Molecular recognition of phosphate propanoyltransferase by a minibinder

The starting design was a 65-residue helical minibinder set against a bacterial phosphate propanoyltransferase. All structures and outcomes described here were computed, and none was measured.

Target sequence: MYPSVRPMNSQRFLVEVSARHIHLSEPHCAEIFGKGYELKKIKDLSQPGLFACQETVDIQIGQETLKEIRVVGPLRSRTQIEISRTDAHHLKTDAPLRLSGDLEDSQGCAVIGPQGVANLKEGLITAKRHLHLNPEEAQKLNLKNGQEISIKIKGERELIFHKVTTRVDPSYKAAVHLDTDEGNAAGIKGRGEGEIKTSLRGGRPKAADEAIS

Starting design: MIDFDDIDLDRVFRAFARFVLRRFNGDEGAIRAHLRNMSDTPLSRYLRRRMYQALDRDELADLLV

Here is the predicted structure of the unmutated complex.
Amino acid sequence: MYPSVRPMNSQRFLVEVSARHIHLSEPHCAEIFGKGYELKKIKDLSQPGLFACQETVDIQIGQETLKEIRVVGPLRSRTQIEISRTDAHHLKTDAPLRLSGDLEDSQGCAVIGPQGVANLKEGLITAKRHLHLNPEEAQKLNLKNGQEISIKIKGERELIFHKVTTRVDPSYKAAVHLDTDEGNAAGIKGRGEGEIKTSLRGGRPKAADEAIS
Amino acid sequence: MIDFDDIDLDRVFRAFARFVLRRFNGDEGAIRAHLRNMSDTPLSRYLRRRMYQALDRDELADLLV
């Protein structure tokens, strides 16, 4: 795939809007869909190895339910549900803003499927916007895992997203991920393009290590 | 003994019933076949029992309101 990767400071990135979804652990998948159940892929996602499944679940907190939450495979070690702030409002919950994997003390909920219900004590988060990179891409861009950057989205609803967290892993392919609220604010339907903005205060970039504290 | 602390069983049942009704397009025969094949956890046994009661009493429409 060849969108051209530009030299530093002029790089444009794929921007994708990630709709609400769930990743399941094997035990929860068994509880919700049945022992030994195999998720049925309907399409690959842009990040290598991830796929959207035919299966959906409902999630419930108190009296509120979100229906038809897409299952994303493959199975993981921990069940995680990612929603938008708008979804959290409809569920009447203050699910914390987190990156994938950062689930400790997050919101619990019931996960409802055709074979039963898994009761989660934690795992429901609102997704924090981020930039996926593999190590080679990160090195070319001089970006480190955990580094926060700004991304400009051009168009009729032009804006700059600050606090886009860089995530570096060998399994990743360069893409910025936004939730549906962020996509709507930026006028993106599914996919768009963004570019890194260097933040300059007083005309000089700061050393990365001194910015971490 | 089943500890369902912090679970509103009626609301969970209603959500499950709506999920199943939607999945099987309200087909009672398909729903009953599905219920026979459900996994056997304490919560799933409760849900199955409540579903059978609703089916046997012709009360499924009340769950859509």

The binder lay across the target's Ile112 to Asn119 stretch and the neighbouring strand. From its first helix, Val12, Phe16 and Phe19 met largely nonpolar surface, while Arg22 paired with the target's Asp58 and Glu68. His34, in the second helix, touched target Pro114, and the following loop ran past Gln115. Leu43 and Leu47, in the third helix, rested on target Val117. Each design was made from, and compared with, the best so far, called the baseline.

1. A15T made for a worse predicted binder. Ala15, in the first helix, had only grazed the target's Gln60, Thr65 and Ile112, and with threonine no reliable pose emerged. The branched side chain may have crowded the site or strained the helix. The edit was dropped.

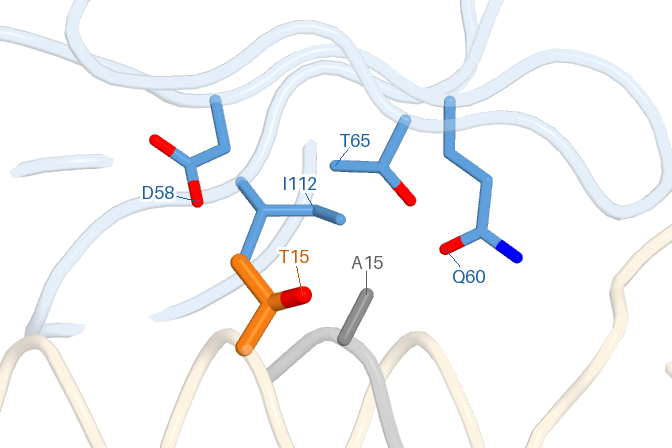
A15T beside target Gln60, Thr65 and Ile112, with the old side chain gray, the new one orange and target residues blue. Dashes in these pictures mark polar contacts in a single prediction; the discussion ignores those that don't recur across predictions.

2. F19L was predicted to reduce affinity. Phe19, also in the first helix, had covered the target's Val57, Asp58, Ile112, Gly113 and Pro114, whereas the leucine variant could not be placed with confidence. Leucine probably could not replace the broad, flat ring, and Phe19 stayed.

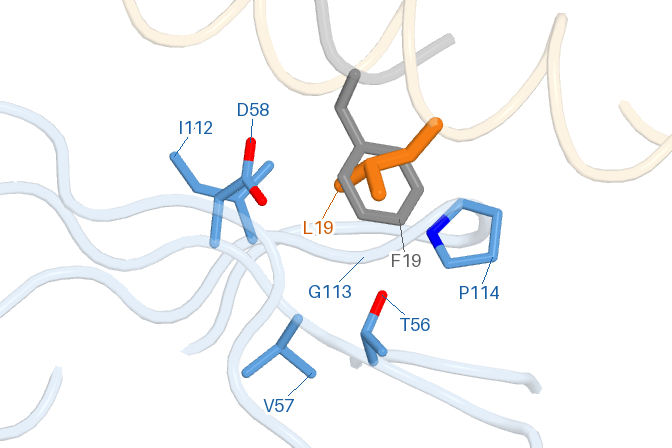
F19L with target Val57, Asp58, Ile112, Gly113 and Pro114.

3. The S44N form performed better than the baseline in the prediction. Ser44, in the third helix, had just brushed target Gln115. Asparagine lay against Gly116 and hydrogen-bonded to the Val117 backbone, presumably helped by its longer reach. The binder's Met38 gained a backbone hydrogen bond to Gln115, while Arg11 lost one to Gln60. This became the baseline.

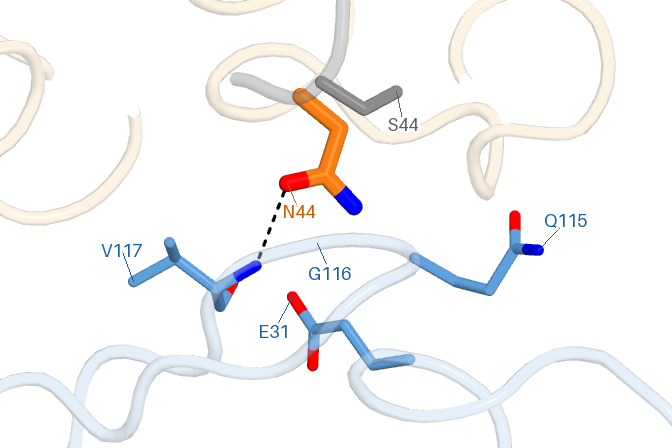
S44N with target Gln115, Gly116 and Val117.

4. The S39R variant's predicted engagement with the target faded. Ser39, in the loop between the second and third helices, had hydrogen-bonded to the backbone of target Ala30 and leaned on Glu31. Arginine left the pose uncertain, perhaps being too bulky for so close an approach, despite the acid nearby. Serine was kept.

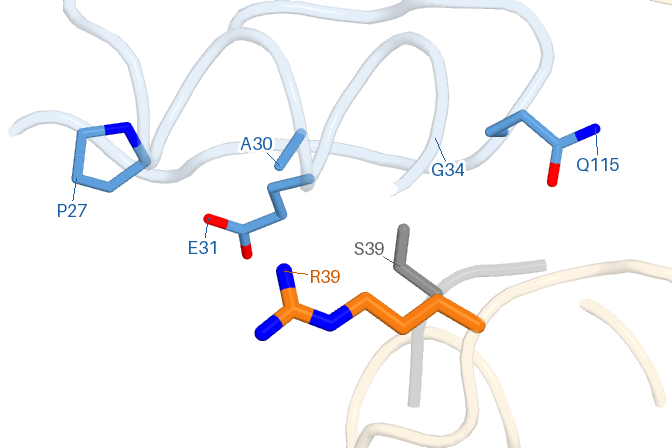
S39R with target Ala30, Glu31 and Gln115.

5. Computed affinity following M38S turned out much higher. Serine kept this loop position's backbone hydrogen bond to target Gln115 but gave up methionine's packing there, and the binder's Ser39 lost its bond to Ala30. These contacts did not explain the gain. The edit was carried forward.

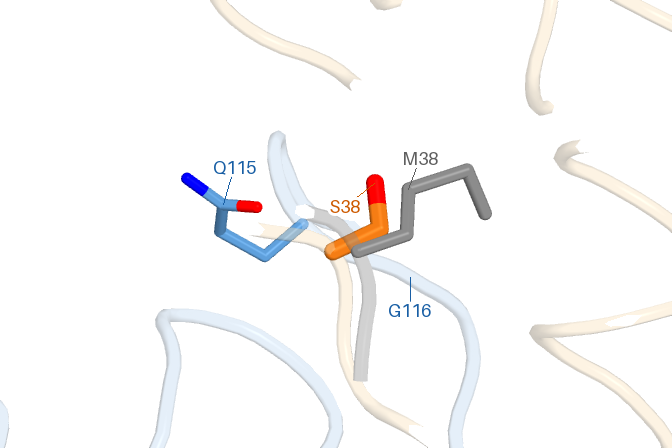
M38S with target Gln115 and Gly116.

6. The N44L variant was predicted to bind far less strongly than the baseline. Asn44 had by now been hydrogen-bonding to the backbone of both Glu31 and Val117 on the target, as well as touching Gly116. Leucine, similar in size but nonpolar, only rested on Gln115. The binder's Ser39 also lost its Glu31 packing and its backbone bond to Gln115, suggesting that the asparagine had helped seat the loop. Asn44 stayed.

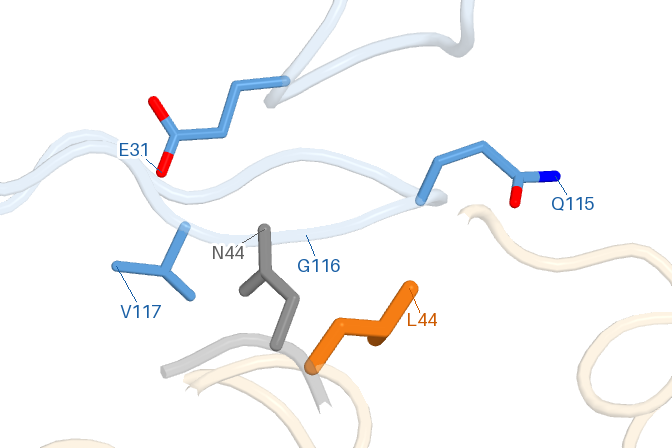
N44L with target Glu31, Gln115, Gly116 and Val117.

7. I7L+R11A+G29D made for a better predicted binder. Leu7, ahead of the first helix, still touched target Asn119, and Ala11, within that helix, still touched Gln63. Position 29, in the second helix, had no lasting contact before or after. The binder's Asp8 and Arg14 gained hydrogen bonds to Gln63 and Ala15 settled against Gln60, although Asn44 lost its bond to Glu31. The first helix may have seated more closely, but no single edit could be credited. All three entered the baseline.

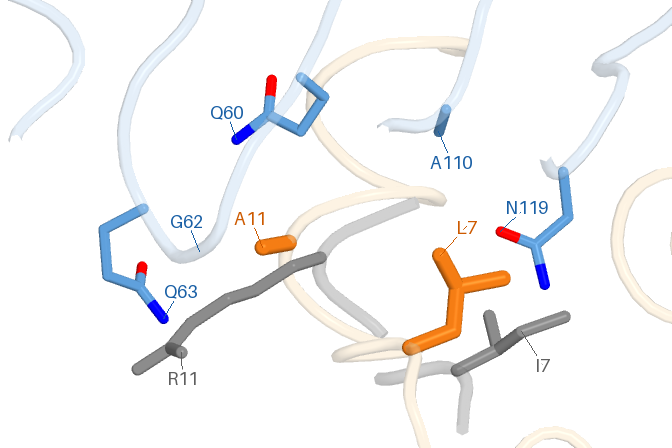
R11A and I7L with target Gln60, Gln63 and Asn119.

8. L7I+F16I+N44H was predicted to reduce affinity sharply, and no dependable pose was found. Isoleucine at position 7 had been tolerated earlier, so suspicion fell on the other edits. One removed the first-helix ring that had spanned the target's Ile112, Gly116 and Val117, and the other replaced the amide bonded to the Val117 backbone. Their effects could not be separated, and the set was discarded.

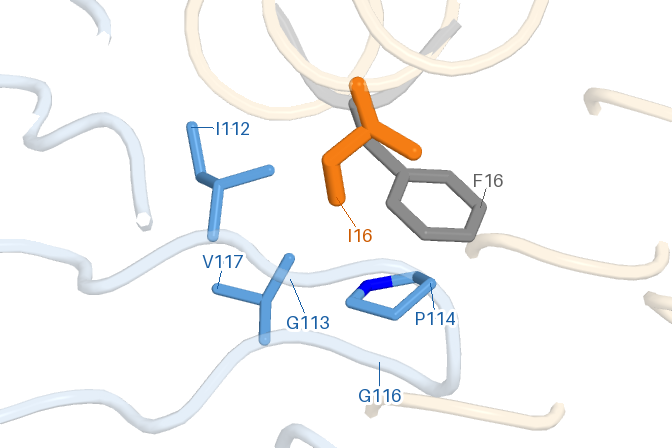
F16I, laid onto the earlier design's pose, with target Ile112, Gly116 and Val117.

9. The R22M form performed on a par with the baseline in the prediction. Arg22 had formed a salt bridge with target Asp58 while lying near the like-charged Lys67. Methionine made no persistent contact, and the binder's Asn44 picked up a hydrogen bond to Glu31. Attraction and repulsion at position 22 may have roughly cancelled. The baseline stood.

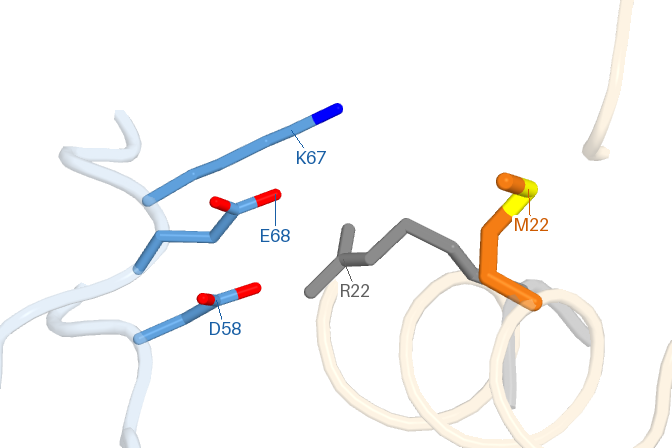
R22M with target Asp58, Lys67 and Glu68.

10. The H34N+S39T+N44S variant's predicted engagement remained steady. Asn34 kept histidine's hydrogen bond to the backbone of target Pro114, lost the packing there and added a bond to Gln115. Thr39 reproduced serine's contacts with Glu31 and Gln115. Ser44 held the Val117 backbone bond but no longer touched Gly116. Elsewhere, the binder's Arg22 regained Glu68 and Arg23 left Pro114. Keeping the backbone bonds plausibly preserved the fit. The edits were not adopted.

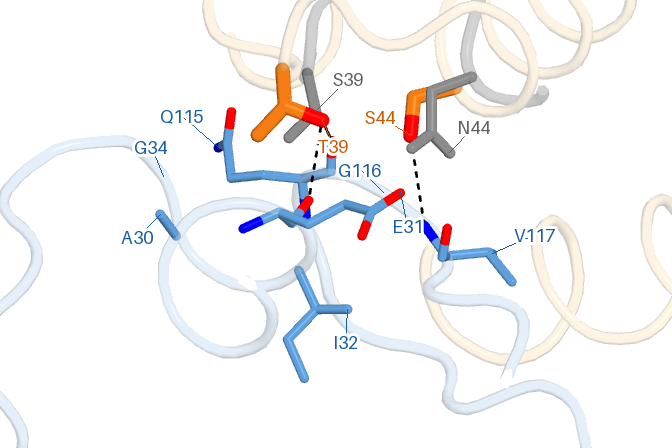
S39T and N44S with target Glu31, Gln115, Gly116 and Val117.

11. Computed affinity following A11V+F16M+F19M turned out much lower, and the pose shifted. Met19 reached the same target residues as phenylalanine, but Met16 retained only Gly116, and Val11 exchanged Gln63 for glancing contact with Gln60 and Thr65. The binder's Leu7, Asp8 and Val12 lost Asn119, Gln63 and Val117 respectively, despite new contacts near its N-terminus. Flexible methionines may have located the helix less well than rigid rings, though valine could also have displaced it. None was kept.

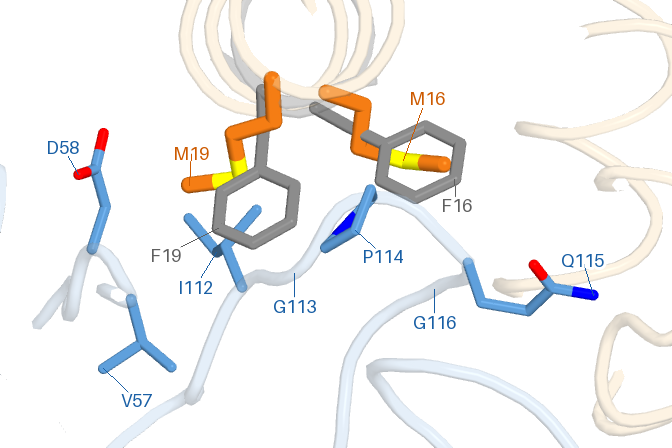
F19M and F16M, with the old binder laid onto the new pose, beside target Val57, Ile112, Pro114 and Gly116.

12. The D6W+F16V+S38L variant was predicted to bind far less strongly than the baseline. Trp6, in the opening loop, traded a salt bridge with target Lys121 for packing on Gly108 and Cys109 and a backbone bond to Gly62. Leu38 pressed on Gln115, which serine had been only skimming. Val16 touched Ile112 alone, and the binder's Leu7 and Val12 again lost Asn119 and Val117. The smaller residue at position 16 was a plausible cause, though not an isolated one. The baseline stood.

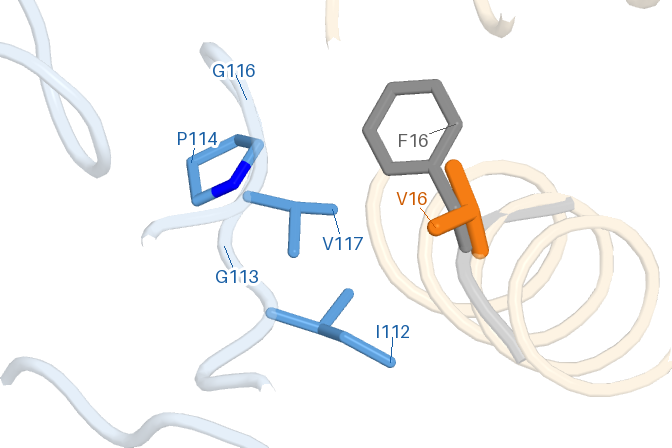
F16V with target Ile112, Gly116 and Val117.

13. N44V made for a worse predicted binder. Valine preserved the packing on target Gly116 but lost the hydrogen bond to the Val117 backbone. As with leucine, the lack of a polar group probably explained the decline, and Asn44 was retained.

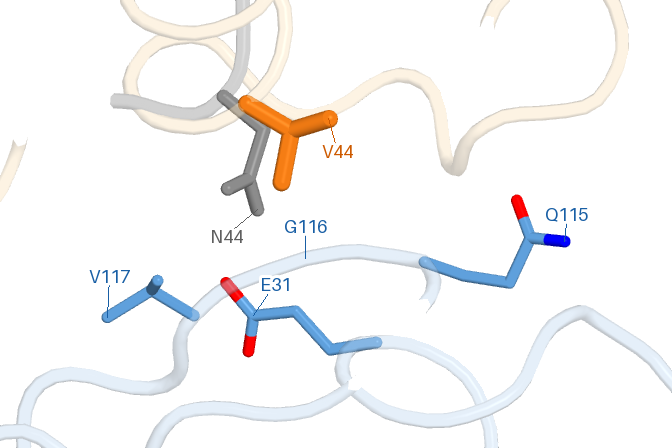
N44V with target Glu31, Gly116 and Val117.

14. H34N+S38M+S39T was predicted to enhance affinity. Asn34 kept both the packing and the hydrogen bond at target Pro114 and added a bond to Gln115. Met38 restored packing and a backbone bond to Gln115. Thr39 kept its backbone pairing with Gln115 and its Glu31 packing, but now touched Ala30 and bonded to that backbone in place of serine's other hydrogen bonds. The binder's Asn44 regained the Glu31 backbone and Arg22 regained Glu68, while Arg23 and Thr41 left Pro114 and Glu31. Since removing Met38 had helped earlier, its value apparently depended on the surrounding residues. The set became the baseline.

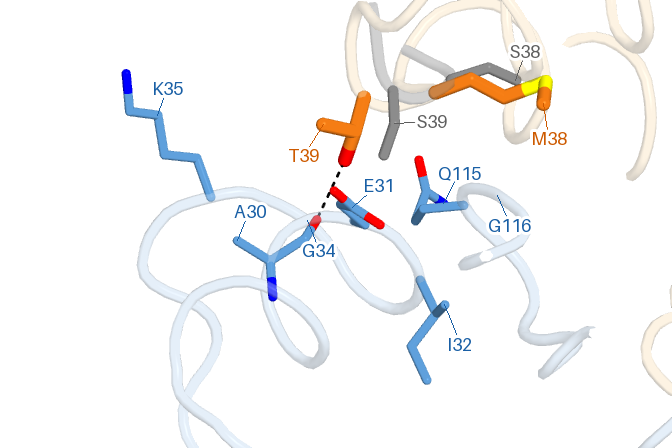
S39T and S38M with target Ala30, Glu31 and Gln115.

15. The N37R form performed about as well as the baseline in the prediction. At the end of the second helix, asparagine and arginine alike made only marginal contact with target Gln115, so the added charge seemingly found little to act on. Asn37 stayed.

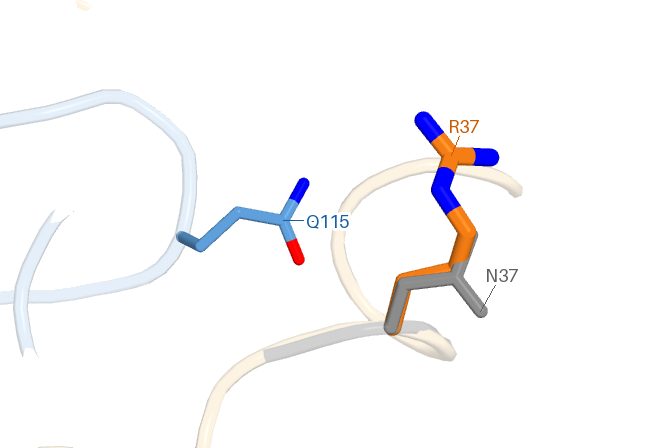
N37R with target Gln115.

Design 14 was the best overall, with a confidently modelled interface and far better predicted binding than the start. Its net edits were I7L+R11A+G29D+H34N+S39T+S44N.

Final design: MIDFDDLDLDAVFRAFARFVLRRFNGDEDAIRANLRNMTDTPLNRYLRRRMYQALDRDELADLLV

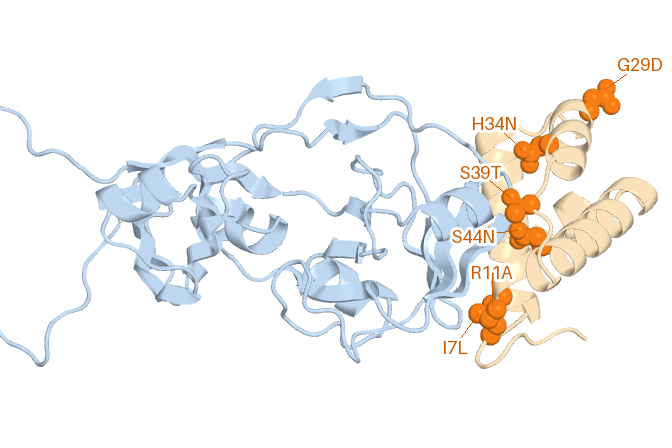
The final complex, with the target pale blue, the binder pale orange and side chains differing from the start as orange spheres.

The predictions favored a nonpolar core over the target's Ile112 to Val117 stretch, with polar groups meeting its exposed backbone. On the binder, this meant Phe19 across Val57, Ile112 and Pro114, and Val12, Leu43 and Leu47 around Val117. Phe16 also appeared important, although it was never changed alone. Position 44 favored a compact hydrogen-bonding side chain, preferably asparagine, for the Val117 backbone. Position 39 suited serine or threonine beside Ala30 and Glu31, and position 34 suited asparagine or histidine at Pro114. Position 38 accepted serine or methionine beside Gln115, depending on context, while positions 22 and 37 tolerated the changes tried. The predictions argued against replacing either phenylalanine with an aliphatic residue, enlarging Ala15 to threonine, putting arginine at position 39, or making position 44 nonpolar.